# Shaping a minibinder against a bacterial pterin synthase

The target is bacterial 6-carboxy-5,6,7,8-tetrahydropterin synthase. Its site is a patch of strands and loops, which a 73-residue minibinder meets with helices 1 and 3.

Target sequence: MILVRKYSFQAARKLTKIAPDHICANLHGHTFHITIRIEGPINKKNDFVMDFYDIDKIFNKSVFNLLDHKYLNDIKGLESPTTENLAKWIWNKLVKKLPILKEVNVFENDVYGCVYKGD

Starting binder: HHHHHFNGFISPRRRRKFLREIREVAKQARGLPRRQRREVQRIVRKAFRALRRGKIELVVVLIVEARRVIAAQ

In silico complex, binder last:
């Protein structure tokens, strides 16, 4: 069974490895939409794969509280805060505490995003 | 061409967090030299207006700008 949990937060960033006159080279903000997928068996004792409260506690401590209302470029590992690098960063923050994690999906708006499955 | 139109309503909880963060940078500006304090106050006024209009991505940019003025001291 796959559980799907969605989160969102607002953050500001600059893209640093692009032409200086590119619009994204200046400070700009997004609502980032995060979807995580976890996979495991339904536990017969409570009929859950995992309690969403426990998933949310891990996500809030490891990701949300570090990113929400922040300038991403100041965060260790996000000095070049592309959507791709953000997806990898989120995966790396979660995977040791949530070993059944299968996918991190990051959208910087309703149109543009990426999916990271680890590797 | 379709553009996603988010008729976004921010939750009262999220709005209160934005308000607290704007007020916090305003409080931190009290200890700044006059020029920098006035700059943060101008940013804070813009941030309250942006929040009333539901432009929450702009609000976070303005909060980050204000924090950078404060940290430069």
């Amino acid at each position: 069974m796959i559980l799907v949990r969605k989160y969102s937060f607002q953050a500001a960033r600059k893209l640093t490895k692009i032409a200086p006159d590119h619009i994204c080279a200046n400070l700009h903000g997004h609502t980032f939409h995060i979807t995580i997928r976890i996979e495991g068996p339904i536990n017969k004792k409570n009929d859950f794969v995992m309690d969403f409260y426990d998933i949310d506690k891990i996500f809030n401590k490891s990701v949300f509280n570090l990113l929400d209302h922040k300038y991403l470029n100041d965060i260790k590992g996000l000095e070049s805060p592309t959507t791709e690098n953000l997806a990898k960063w989120i995966w790396n923050k979660l995977v040791k505490k949530l070993p059944i994690l299968k996918e991190v999906n990051v959208f910087e708006n309703d149109v543009y995003g990426c999916v990271y499955k680890g590797d | 061409h379709h553009h996603h139109h988010f008729n976004g309503f921010i939750s009262p909880r999220r709005r209160r967090k934005f308000l607290r963060e704007i007020r916090e940078v305003a409080k931190q500006a009290r200890g700044l030299p006059r020029r920098q304090r006035r700059e943060v106050q101008r940013i804070v006024r813009k941030a309250f207006r942006a929040l009333r209009r539901g432009k929450i991505e702009l609000v976070v940019v303005l909060i980050v700008e204000a924090r950078r003025v404060i940290a430069a001291q």

Every structure and outcome here comes from computation, not from measured affinity. Each variant makes swaps in the binder and is compared with the template, the best design so far.

## Helix 3 and its neighbours

Binder F18 rests on target Q10 and H69, E57 lies along target G29–T31 and hydrogen-bonds to T31, E65 touches target L27, and R67 bonds to target H69's backbone. Is F18→R + E57→H + E65→Y + R67→E harmful or helpful?

Very harmful, the prediction says. No reliable pose emerges, and with four contact residues changed, none can be singled out.

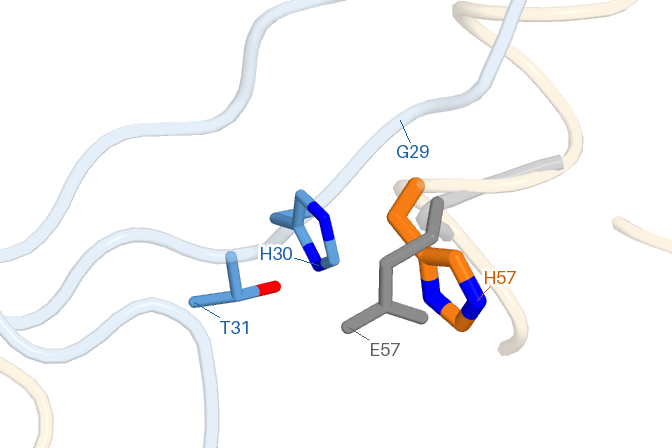
E57→H beside target G29, H30 and T31, with the old side chain gray, the new one orange and target residues blue. Each close-up shows one of several predicted models, with close polar atoms joined by dashes; the discussion ignores those that don't recur across predictions.

Binder H4 has no steady contact, V60 sits against target Q10, A11 and H69, R67 holds target H69's backbone, and R68 is near the target's like-charged K14. If only improvements count, does H4→Y + V60→M + R67→W + R68→V qualify?

It doesn't; predicted binding drops steeply and the placement is uncertain. Methionine may crowd valine's niche, or the arginine's hydrogen bond may be missed.

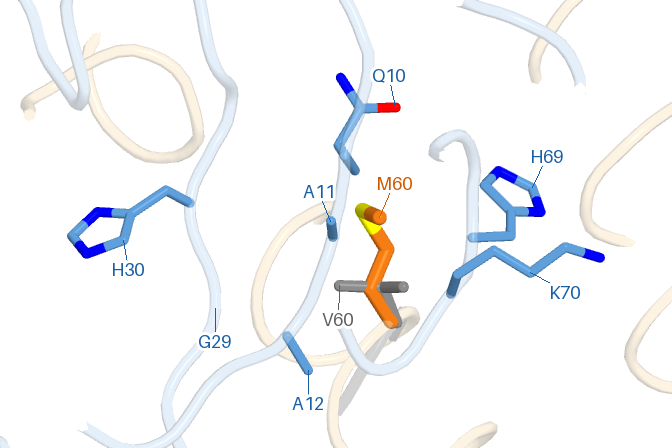
V60→M, laid onto the template's pose, near target Q10, A11 and H69.

Binder N7 is a loop residue without a steady partner, while E57 bonds to target T31. Is N7→P + E57→N predicted to be the better binder?

No, it is predicted far worse, with no trustworthy pose. Losing glutamate's charge and reach could matter, as could stiffening the loop.

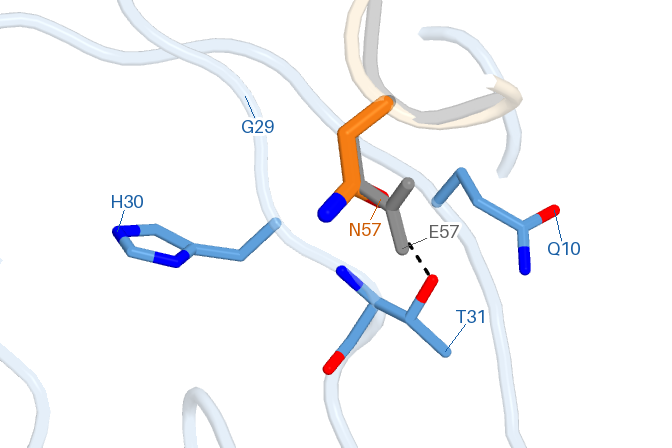
E57→N beside target Q10 and G29–T31.

## Helix 1 and target H69

Binder F18 touches target Q10 and H69, and E21 hydrogen-bonds to that histidine. Does F18→E + E21→D help or harm?

It harms predicted binding. E18 gains a hydrogen bond to target H69, but D21 only grazes it and binder K17 stops resting on it. The new bond apparently cannot make up for the lost ring and shortened acid.

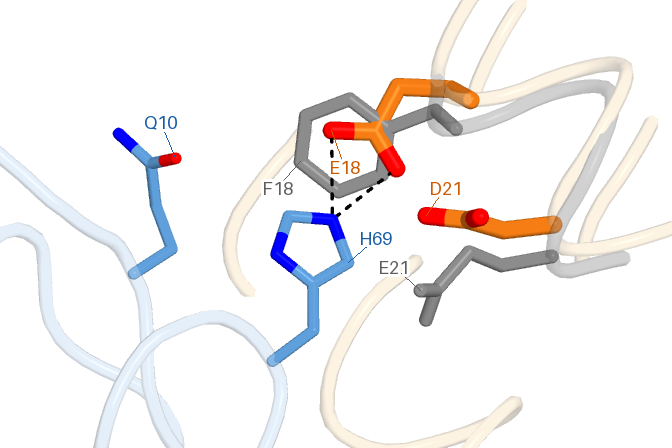
F18→E + E21→D beside target Q10 and H69.

Binder F18 and R67 both meet target H69, E65 touches target L27, and R68 is near target K14. Does F18→L + E65→D + R67→P + R68→N count as an improvement?

It doesn't; modelled binding falls sharply, and the binder finds no convincing position. Proline within helix 3 is a plausible culprit, since it interrupts backbone hydrogen bonding.

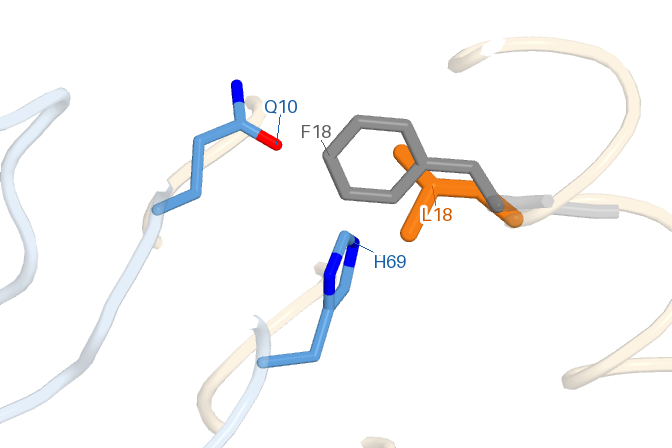
F18→L beside target Q10 and H69.

## The edges of the contact patch

Binder I56, near the start of helix 3, touches target Q10, while R68 sits near the positive target K14. Is I56→P + R68→L expected to bind better?

Yes, far better, and it becomes the template. P56 still touches target Q10, L68 settles against target Y71, and binder R14 now leans on target H69. Leucine probably trades repulsion for nonpolar contact, and proline can suit a helix's first turn, but their shares are unresolved.

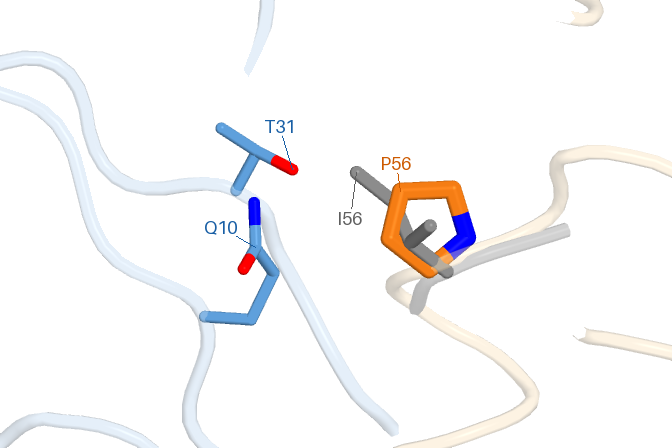
I56→P beside target Q10 and T31.

Binder R14 hydrogen-bonds to target Q10 and H69 and forms a salt bridge with target D68; R67 bonds to target H69's backbone. Is R14→K + R67→M harmful or helpful?

Strongly harmful in the model, which gives no dependable pose. Methionine's side chain cannot donate arginine's hydrogen bond, and lysine offers fewer donors, so either may contribute.

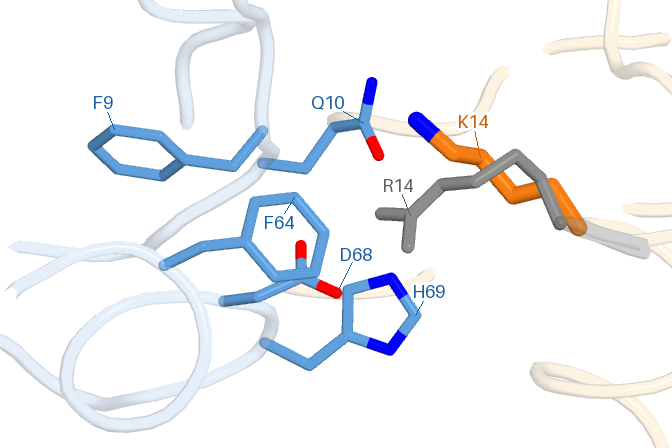
R14→K, laid onto the template's pose, near target Q10, D68 and H69.

## Facing target G29–T31

Binder E57 runs along target G29–T31, and V59 has no lasting target contact. Does E57→N + V59→A qualify as a gain?

It doesn't; predicted binding goes down. N57 bonds to target T31, including its backbone, but no longer nestles against it, and binder R14 stops leaning on target H69. Hydrogen bonding alone may not replace glutamate, though alanine could also loosen the binder's fold.

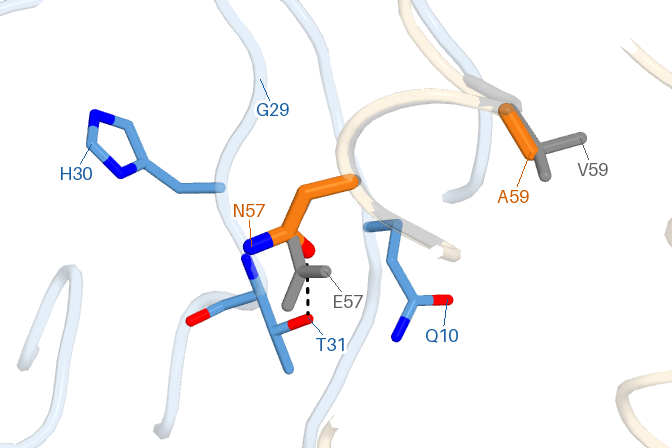
E57→N + V59→A, shown with target Q10 and G29–T31.

Binder F18 now rests only on target H69, and E57 bonds to target T31. Is F18→W + E57→R predicted to bind better?

No, much worse, and its position is unresolved. The larger ring and the reversed charge are both possible causes.

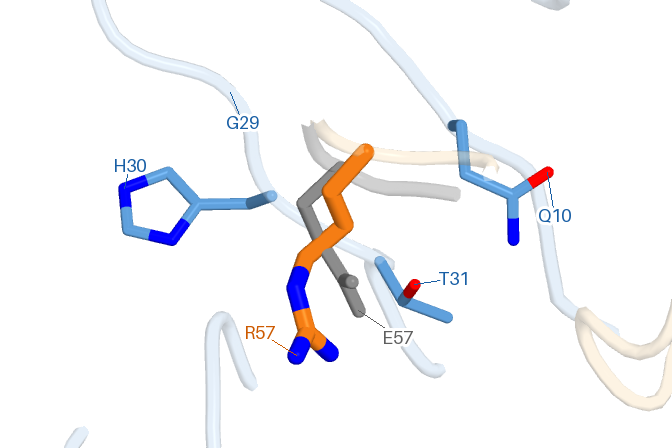
E57→R beside target Q10 and G29–T31.

Binder E21 and E57 hydrogen-bond to target H69 and T31, respectively. Is E21→D + E57→K a help or a hindrance?

A large hindrance, by prediction. D21 keeps its bond, but K57 touches only target H30. Binder K17 loses its salt bridge to target D68 while still touching it, and binder R67 nears the like-charged target K70. Losing the hold on target T31 may unsettle the wider interface.

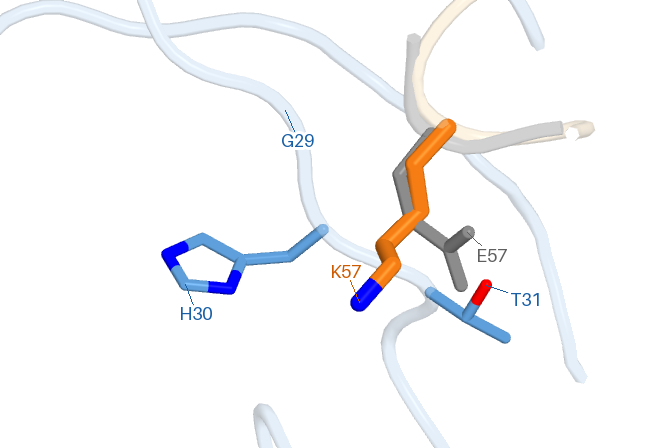
E57→K beside target G29–T31.

Binder loop residues F6 and S11 have no steady contacts, P56 touches target Q10, and E57 bonds to target T31. With room only for improvements, does F6→Y + S11→P + P56→I + E57→N make the cut?

It doesn't; computed binding is far lower. I56 still touches target Q10, and N57 bonds as before. The drop exceeds that for E57→N + V59→A, hinting that P56 is useful, although the loop swaps cloud the comparison.

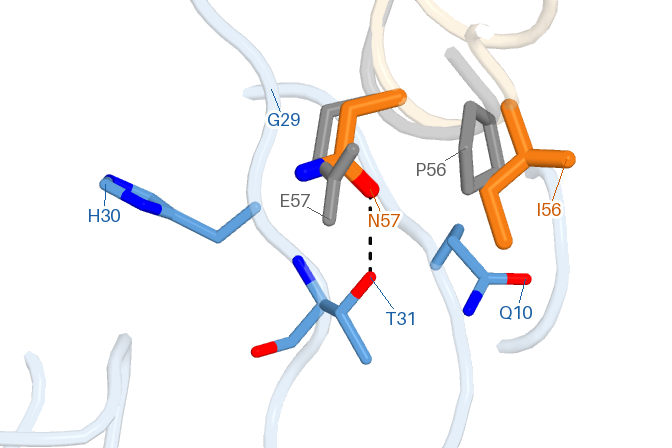
P56→I + E57→N beside target Q10 and G29–T31.

Binder R14 engages target Q10, D68 and H69, while E57 spans target G29–T31. Is R14→Q + E57→R the better predicted binder?

No, it is predicted much worse. Q14 merely brushes target H69, and R57 touches only target H30. As with lysine, a positive side chain at 57 seems unable to take over glutamate's role, though R14's bonds are lost too.

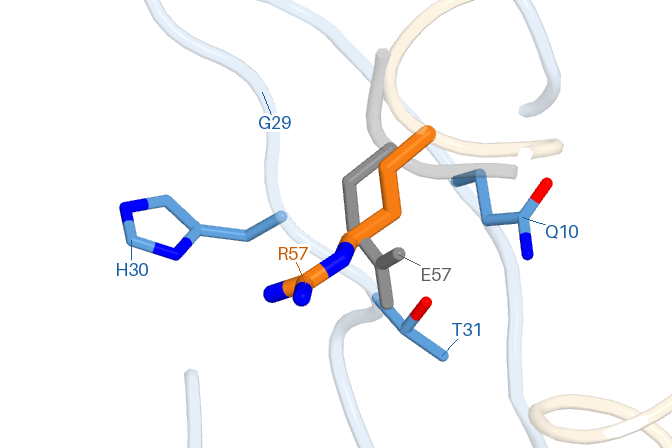
E57→R near target Q10 and G29–T31.

## Around target D68 and H69

Binder H4, Q28 and A71 have no steady contacts, whereas R14 bonds to target Q10, D68 and H69. Is H4→D + R14→K + Q28→K + A71→R harmful or helpful?

Helpful, the prediction says, and this becomes the template. R71 forms a salt bridge with the target's helical D74, while K14 only skims target S8 and Q10; D4 and K28 find no partners. The new bridge is the likeliest benefit, though it is not tested alone. R14 appears dispensable here, which shifts suspicion toward R67→M in the earlier pair.

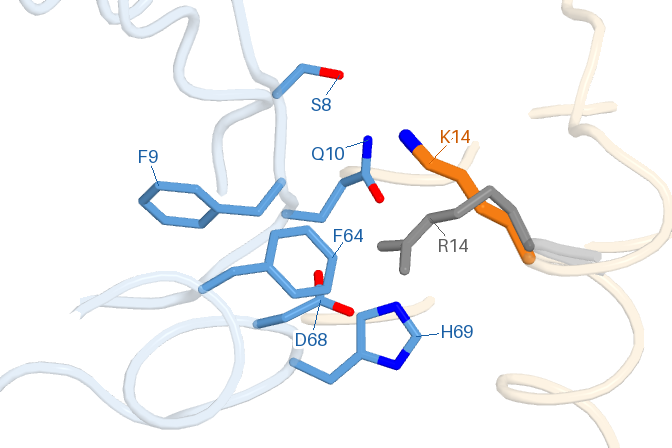
R14→K near target S8, Q10, D68 and H69.

Binder K17 bridges to target D68, F18 rests on target H69, E65 grazes target L27, and R71 bridges to target D74. Does K17→A + F18→W + E65→S + R71→Y qualify as an improvement?

It doesn't; expected binding falls heavily. W18 touches target Q10 and H69, but both salt bridges vanish, as does binder E21's bond to target H69. The larger ring probably cannot offset these polar losses.

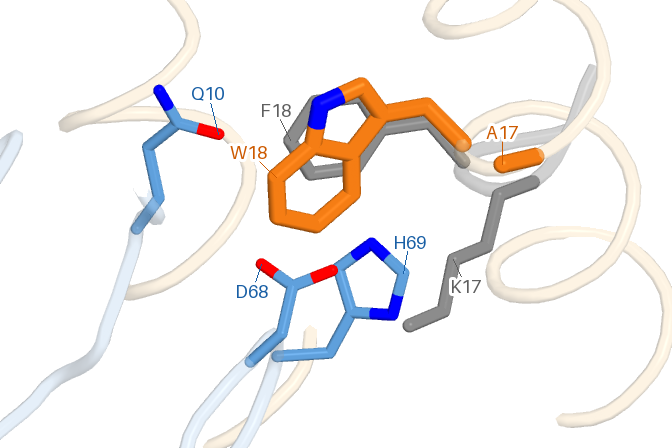
K17→A + F18→W beside target Q10, D68 and H69.

Binder E21 hydrogen-bonds to target H69, and I43 in helix 2 has no steady target contact. Is E21→H + I43→L predicted to bind better?

No, it is predicted worse. H21 rests on target H69 without the hydrogen bond, suggesting that touch alone is insufficient. An effect of L43 on the fold remains possible.

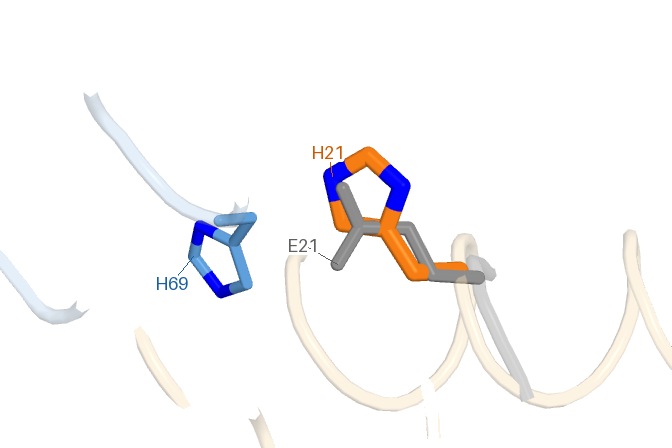
E21→H beside target H69.

Binder K14 skims target S8 and Q10, K17 and R71 pair with target D68 and D74, and R67 holds target H69's backbone. Does K14→I + K17→R + R67→L + R71→Q help or harm?

It greatly harms modelled binding, and the pose shifts. R17 moves to target Y71 and D74, L67 to target L27–G29 and Q71 to target G29. I14 has no steady partner, and binder E21 loses its bond to target H69. The original polar contacts may be what keeps the helices in register.

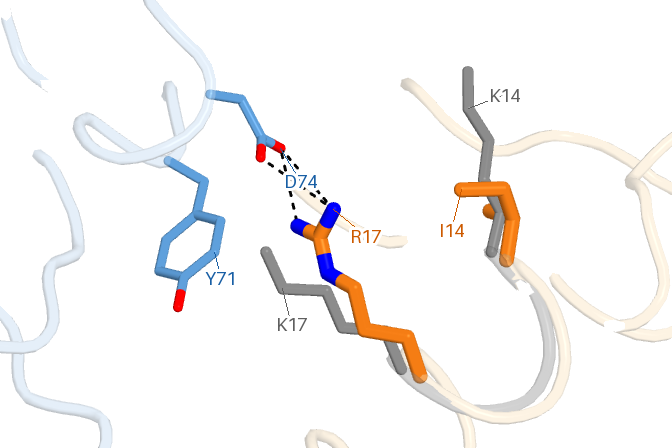
K14→I + K17→R near target Y71 and D74, with the template laid onto the new pose.

## The whole interface

The best design carries I56→P + R68→L and H4→D + R14→K + Q28→K + A71→R. It is predicted to bind far better than the start, with a confidently modelled interface.

Final binder: HHHDHFNGFISPRKRRKFLREIREVAKKARGLPRRQRREVQRIVRKAFRALRRGKPELVVVLIVEARLVIRAQ

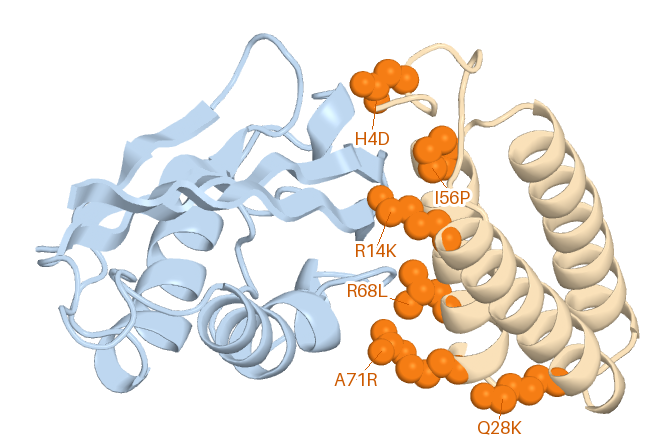
The final complex, with the target pale blue, the binder pale orange and side chains that differ from the start as orange spheres.

What does this target want from a binder?

The predictions favor a compact nonpolar face on helix 3: P56 against target Q10, valines at 60, 61 and 64 across target Q10–A12, L27, H28, H69 and Y71, and L68 on target Y71. Valines 61 and 64 are never varied, so their support is structural only.

Around that face, they favor glutamate at binder 57 for target T31, and positive side chains at 17 and 71 for target D68 and D74. Target H69 is best served by phenylalanine at binder 18, a hydrogen-bonding acid at 21 and arginine at 67. Binder position 14 appears more forgiving.

They disfavor replacing binder E57, especially with a positive residue, as well as losing R67, putting proline within helix 3 beyond its first turn, or keeping a positive charge near target K14. Because the swaps come in groups, each of these preferences is an inference.